Side-chain preferences of a helical minibinder against a DUF4388 protein

The target was a DUF4388 domain-containing protein from Cyanobacteriota, possibly represented here by a single domain.

Target sequence: MKQENELPFGSDILADLQRGKLMIVNARKRNGLILYKDFHAEFAGPGSAVGGSFDMACQRVLPVGNFSLLEPESDEDRQKAYLIRRQWIRFTKQVTDEPQPIQRAQKILTQFEAFFDAQTVAQMPDEAFARLVGVLPQTVHMVRRSGGDSDGSRR

Starting binder, 82 residues: MTEEEEEEEEEEFYKIVEIFDKILDVLEEELDEARANGGDEDAAALAVLIKAIEDILIDIQFLFFASYFTRLADREARRERQ

Computed backbone of the complex, before any changes:
Amino acid sequence: MKQENELPFGSDILADLQRGKLMIVNARKRNGLILYKDFHAEFAGPGSAVGGSFDMACQRVLPVGNFSLLEPESDEDRQKAYLIRRQWIRFTKQVTDEPQPIQRAQKILTQFEAFFDAQTVAQMPDEAFARLVGVLPQTVHMVRRSGGDSDGSRR
Amino acid sequence: MTEEEEEEEEEEFYKIVEIFDKILDVLEEELDEARANGGDEDAAALAVLIKAIEDILIDIQFLFFASYFTRLADREARRERQ
Repeated sequence: MKQENELPFGSDILADLQRGKLMIVNARKRNGLILYKDFHAEFAGPGSAVGGSFDMACQRVLPVGNFSLLEPESDEDRQKAYLIRRQWIRFTKQVTDEPQPIQRAQKILTQFEAFFDAQTVAQMPDEAFARLVGVLPQTVHMVRRSGGDSDGSRR
Repeated sequence: MTEEEEEEEEEEFYKIVEIFDKILDVLEEELDEARANGGDEDAAALAVLIKAIEDILIDIQFLFFASYFTRLADREARRERQ
């Protein structure tokens, strides 16, 4: 099973990213990593490459779900991981094509809830979503509060 | 699902994603060329096509992961019952 190269518990993920170490988000778990950068964030979903020259400027990380990192064992592993990271970047970029901030916040929350579950998304801070799609954290907060209020009690 | 079936399903997924990503690379290069040469109508048509292919790829990715994680979770639940 490809999980035998899993990184040990307690690894300093941020330091490794800043050194340019290349790691892979486990493709066999419902998990991912939010990478905070200067003015935005990126989501690296299952199978994504993280680190390398792309992520040396990362300032903070947020593991999501059943998080697990692997070390690549071959050039093929690295190439596949870069391919998948690019697809997760496309995923969040397509949400930013929506011009209205409230609709961007609604869309990213809906997509993350569909991918993970409501409990996982509820534990993620507003700032993470805000940075992913270029909105204010208060916009995310408003959308989350309205969604909760609409749960069968609208007058 | 067996470990061999899981590996085959993963490999098929990566092949599909790789094909679509290569198509997008070609179209994105053609879009860049159209913009550099002032071909506004060609660039608009390429942008629409690129968007459609990206949407298909995102759907394929979500379909794969939604199904795959559910099957893996079901296998683990059966293992724990003995």

The target site comprised a helical face, including K80, L83, I84, R86, Q87, W88, R90, F91, Q94 and F115, and loops bearing A27 to R30 and P46. The binder met it with two helices. All structures and binding outcomes were computed, and none was measured experimentally. Each variant was made by mutating the best binder so far, termed the baseline, and compared with it.

In E11→V/Y14→L, the original glutamate paired with target K80 but lay near target E76, while the tyrosine rested against target K80 and I84. After these mutations, the binder was predicted to bind more loosely. L14 kept the tyrosine's partners, but V11 found none. The lost salt bridge or the smaller packing surface may have been responsible.

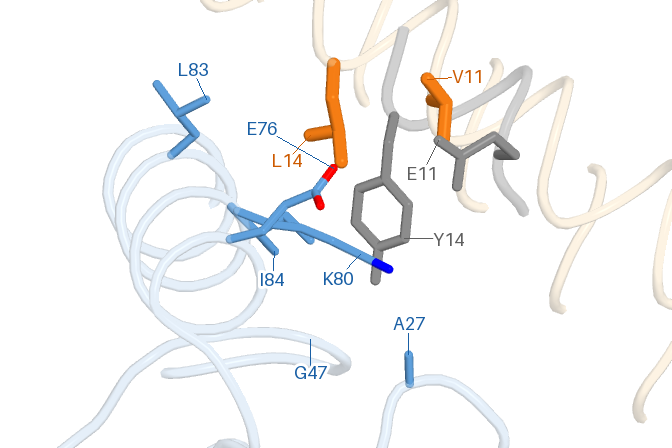
Y14→L and E11→V near target E76, K80 and I84, with old side chains gray, new ones orange and target residues blue. In every panel, a dashed line is a polar contact in that particular model; only those that persist from model to model count as bonds in the text.

E3→W/E28→F replaced a glutamate without steady contacts and another paired with target R90. For this variant, predicted affinity fell. W3 only grazed target M1, F28 had no partner, and binder E54 also lost its bridge to R90. The new rings apparently offered little in exchange for those charge pairs.

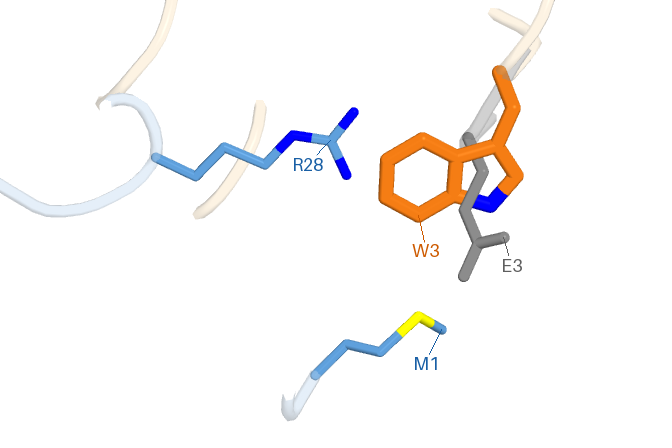
E3→W with target M1 and R28.

Q61→M altered a second-helix glutamine lying against target Q87 and W88. The computed result was a gain in binding, and the variant became the baseline. Methionine kept both neighbours, and its flexible, nonpolar chain probably suited the tryptophan better than an amide that is costly to strip of water.

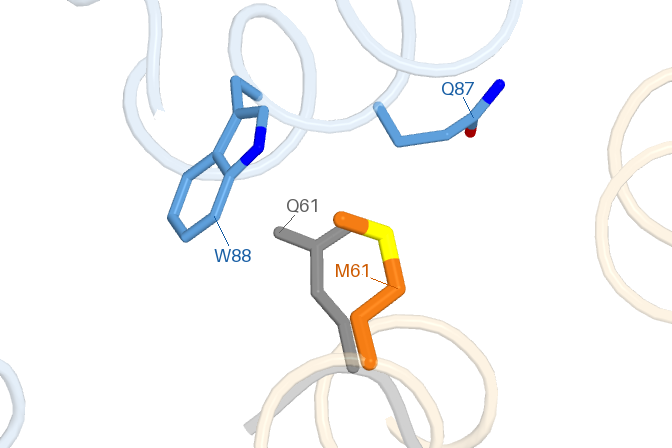
Q61→M with target Q87 and W88.

E11→D/L57→F/F62→N changed the partner of target K80, a leucine against target Q87, and a ring among target W88, F91 and F115. Under this variant, the predicted interaction was strongly disfavoured. D11 hardly reached K80, F57 still met Q87, and N62 made no lasting contact. Vacating the aromatic patch was a plausible main cause, although it was not tested alone.

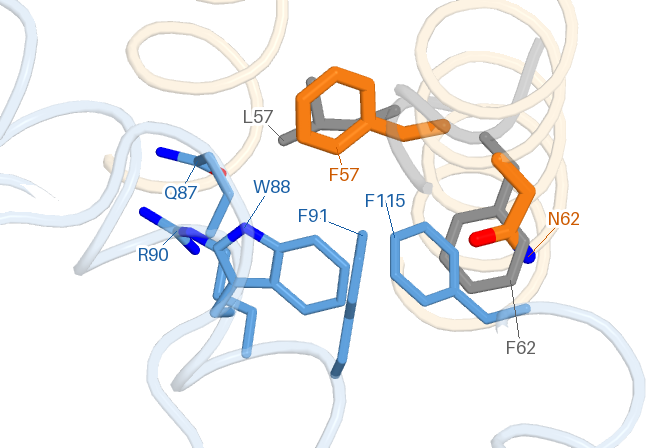
F62→N and L57→F with target Q87, W88, F91 and F115.

In V17→S/D21→E/F69→M, the valine had touched target L83 and Q87, the aspartate those residues plus R86 and R90, and the phenylalanine target R28 to R30, P46 and F115. With these mutations present, modelled binding appeared diminished. S17 gained a hydrogen bond to Q87, while E21 lost one but kept both arginine bridges. M69 retained only K29 and R30, suggesting that it filled the space beside the loops less well than a ring.

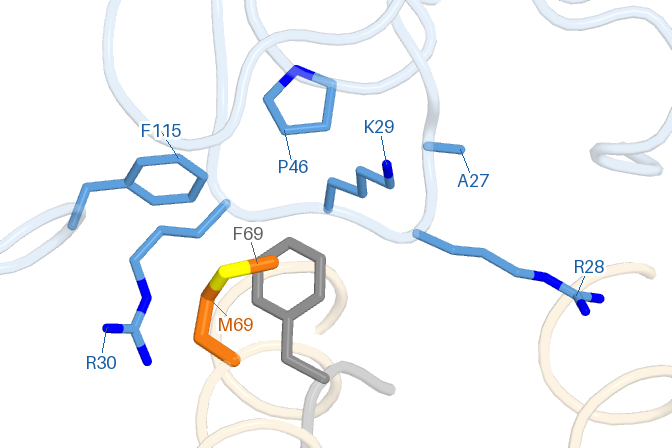
F69→M with target R28, K29, R30, P46 and F115.

Y14→D/V17→H replaced first-helix residues that together covered target K80, L83, I84 and Q87. Afterwards, the binder was expected to bind far more loosely. It adopted a different pose, with D14 paired to target R30 and H17 hydrogen bonded to the backbone of target R28. Polar groups probably could not hold the helix on its former, partly nonpolar surface.

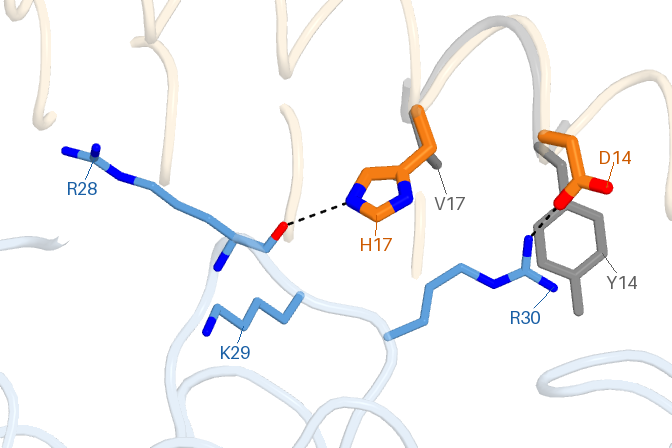
V17→H and Y14→D with target R28, K29 and R30, the old binder overlaid on the new pose.

L57→A/Y68→F shortened the leucine against target Q87 and removed the hydroxyl from a tyrosine that touched target A27 and hydrogen bonded to target R28. Predicted affinity stayed about level, and the baseline was retained. A57 lost contact, while F68 lay against R28 without the hydrogen bond. Neither lost interaction seemed essential.

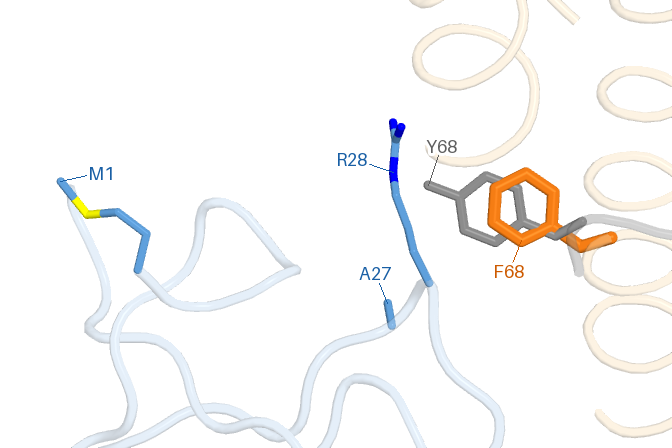
Y68→F with target A27 and R28.

E54→W/F62→D exchanged a glutamate bridged to target R90 and the ring contacting target W88, F91 and F115. The predicted outcome was a loss of binding. W54 spread across target Q87, R90, F91 and Q94, but D62, like asparagine earlier, had no stable partner. Any benefit from the tryptophan was probably outweighed by leaving the aromatic patch.

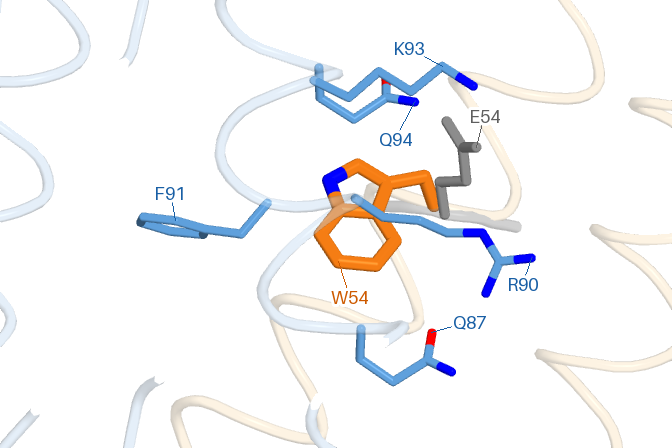
E54→W with target Q87, R90, F91 and Q94.

E7→V/E18→F/E28→Q replaced glutamates that, respectively, had no partner, brushed target L83 and paired with target R90. Under this variant, the modelled interaction was essentially unaffected. V7 stayed free, F18 scarcely met L83, and Q28 lost the bridge. That salt bridge therefore seemed dispensable, and its removal alone was unlikely to explain the earlier E3→W/E28→F result.

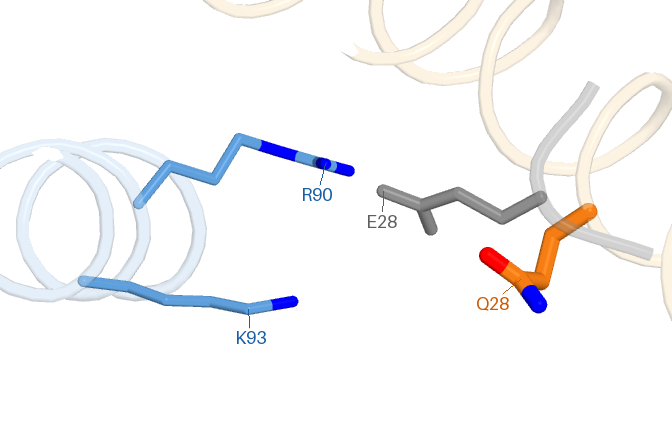
E28→Q with target R90 and K93.

In L24→F/I58→T, the leucine had rested on target R90 and the isoleucine on target F91 and Q94. Predicted binding appeared little changed in their presence, so neither mutation was kept. F24 still met R90, while T58 touched F91 and hydrogen bonded to Q94. Position 58 seemed to border both nonpolar and polar surface, allowing a small polar residue.

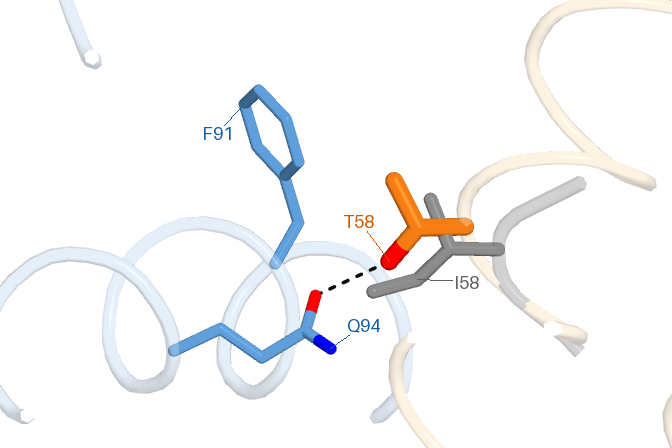
I58→T with target F91 and Q94.

E12→L/A66→L placed leucines at positions with no steady target contact. After these mutations, the binder was predicted to bind more tightly, and both were carried forward. L12 remained away from the target, whereas L66 reached target F115. The longer side chain probably extended the nonpolar cluster formed by binder F62, F65 and F69, although an indirect contribution from L12 could not be excluded.

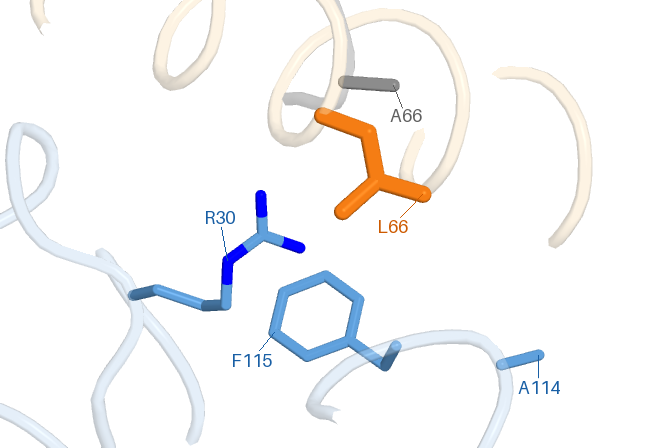
A66→L with target R30, A114 and F115.

D25→S/E54→I removed an aspartate that, in this baseline, bridged target R86 and R90, and a glutamate now lying near target D97. Computed affinity rose, making this variant the baseline. S25 hydrogen bonded to R90, I54 lay against R90 and target Q94, and binder K51 also came to rest on Q94. Relief of charge repulsion and added packing may together have outweighed the lost salt bridges.

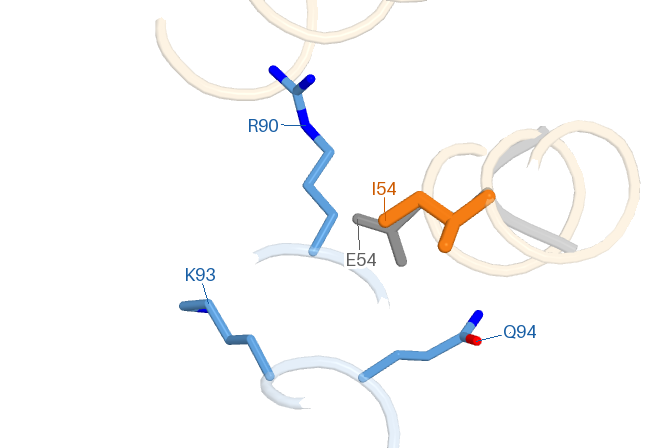
E54→I with target R90, K93 and Q94.

V17→H/Y68→E/F69→Q changed the valine against target L83 and Q87, the tyrosine bonded to target R28, and the ring spanning target R28 to R30, P46 and F115. The prediction was a large loss of binding. H17 hydrogen bonded to Q87, but binder D21 and M61 lost their hydrogen bond and packing there. E68 and Q69 only skimmed R28. The loops apparently needed nonpolar cover that an opposite charge could not replace, though histidine may also have contributed.

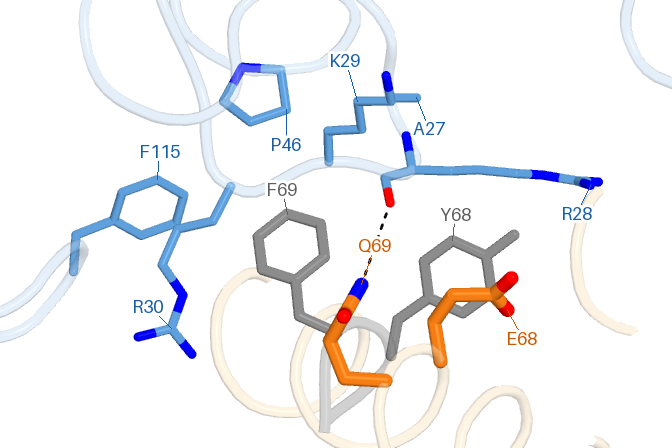
F69→Q and Y68→E with target R28, K29, R30, P46 and F115.

I58→Q/D74→E altered the isoleucine against target F91 and an aspartate without a target partner. The predicted interaction was neither clearly favoured nor disfavoured, and the baseline stood. Q58 kept F91 and hydrogen bonded to target Q111, while E74 remained free. As with threonine, a neutral polar side chain seemed acceptable at position 58.

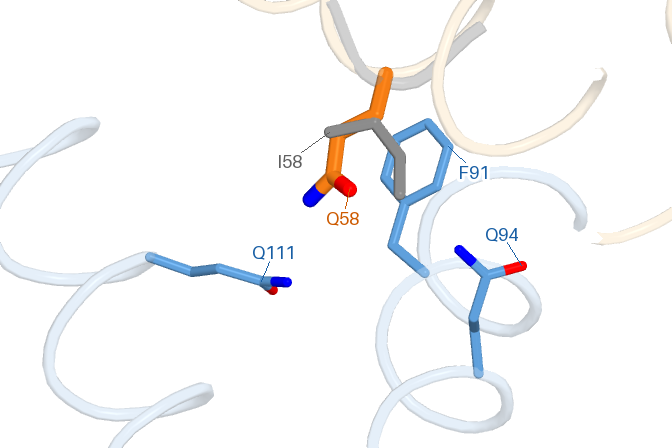
I58→Q with target F91, Q94 and Q111.

I19→E/G39→D/Y68→L combined mutations at two noncontacting positions, the second in a loop, with replacement of the tyrosine bonded to target R28. In their presence, modelled binding appeared enhanced, and all were adopted. L68 lay against R28 without a hydrogen bond, and E19 and D39 made no steady contact. These contacts did not explain the gain, although added negative charge might have complemented the arginine-rich site.

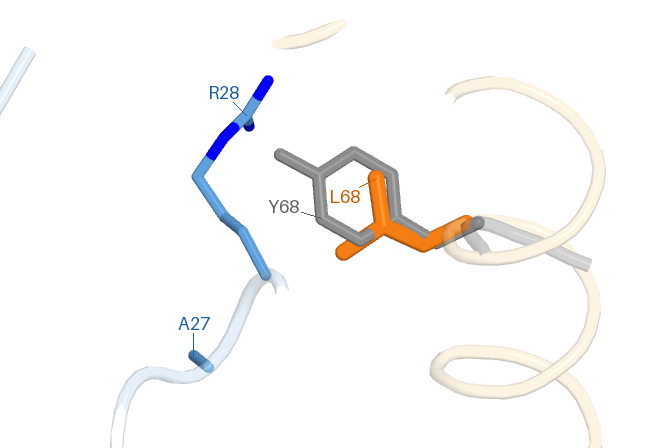
Y68→L with target A27 and R28.

In K51→Y/F69→L, the lysine had contacted target Q94 while lying near target K107, and the phenylalanine had covered target R28 to R30, P46 and F115. The resulting binder was expected to bind more loosely. Y51 hydrogen bonded to target D97, but L69 reached only R28 and K29, and binder F62, L66 and L72 each lost packing. This again suggested that the ring at 69 supported the surrounding interface.

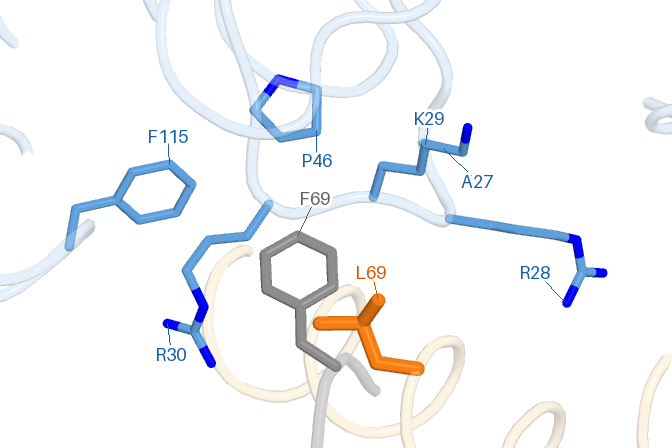
F69→L with target R28, K29, R30, P46 and F115.

E18→L/D74→E changed a glutamate at the margin of target L83 and the noncontacting aspartate. Predicted affinity held roughly steady, and neither mutation was retained. L18 settled against L83, while E74 again had no partner. The added contact was perhaps too peripheral to matter.

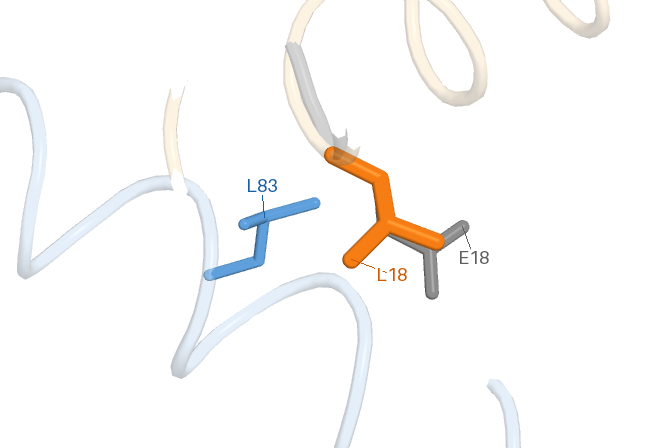
E18→L with target L83.

D55→P/I58→E replaced an aspartate hydrogen bonded to target Q94 and the isoleucine against target F91. The computed outcome was a loss of binding. The pose shifted, with P55 making a backbone hydrogen bond to Q94 and E58 leaving F91 for Q94. Proline may have distorted the helix, or a charge may have been unsuitable where neutral polar groups had been tolerated.

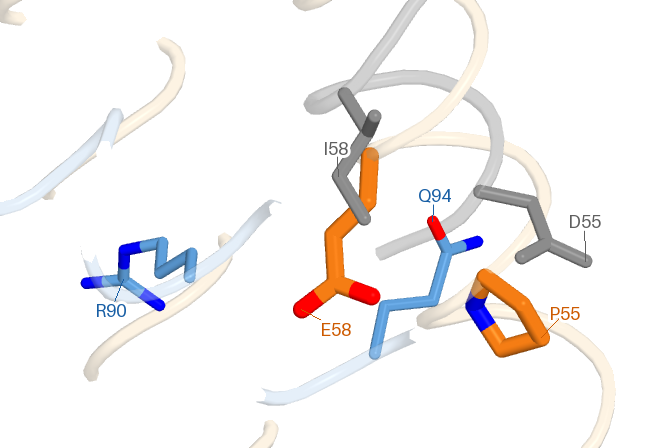
I58→E and D55→P with target R90 and Q94, the old binder overlaid on the new pose.

The best design carried E12→L/I19→E/D25→S/G39→D/E54→I/Q61→M/A66→L/Y68→L. It was predicted to bind far better than the starting binder, with a confidently modelled interface.

Final binder: MTEEEEEEEEELFYKIVEEFDKILSVLEEELDEARANGDDEDAAALAVLIKAIIDILIDIMFLFFLSLFTRLADREARRERQ

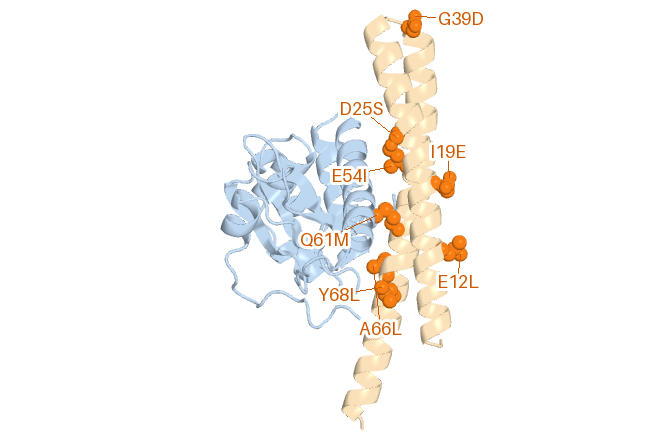
The final complex, with the target pale blue, the binder pale orange and side chains differing from the start as orange spheres.

Overall, the predictions favoured nonpolar cover of target W88, F91, F115 and the adjacent loops by the binder's second helix. Methionine at 61 was the only mutation credited in isolation. Phenylalanine was preferred at 62 and 69, since every variant replacing either fared worse, albeit alongside other mutations. The untested F65 shared this patch, and leucines at 66 and 68 and isoleucine at 54 accompanied predicted gains. On the first helix, the models favoured retaining Y14 and V17 over target K80, L83, I84 and Q87, with D21 facing target R86 and R90.

The edges were more permissive: position 58 accepted neutral polar residues, and the salt bridges from 25 and 28 appeared expendable. The predictions argued against polar or charged replacements at 14, 17, 62 and 69, against smaller nonpolar residues at 69, and against combining proline at 55 with an acid at 58.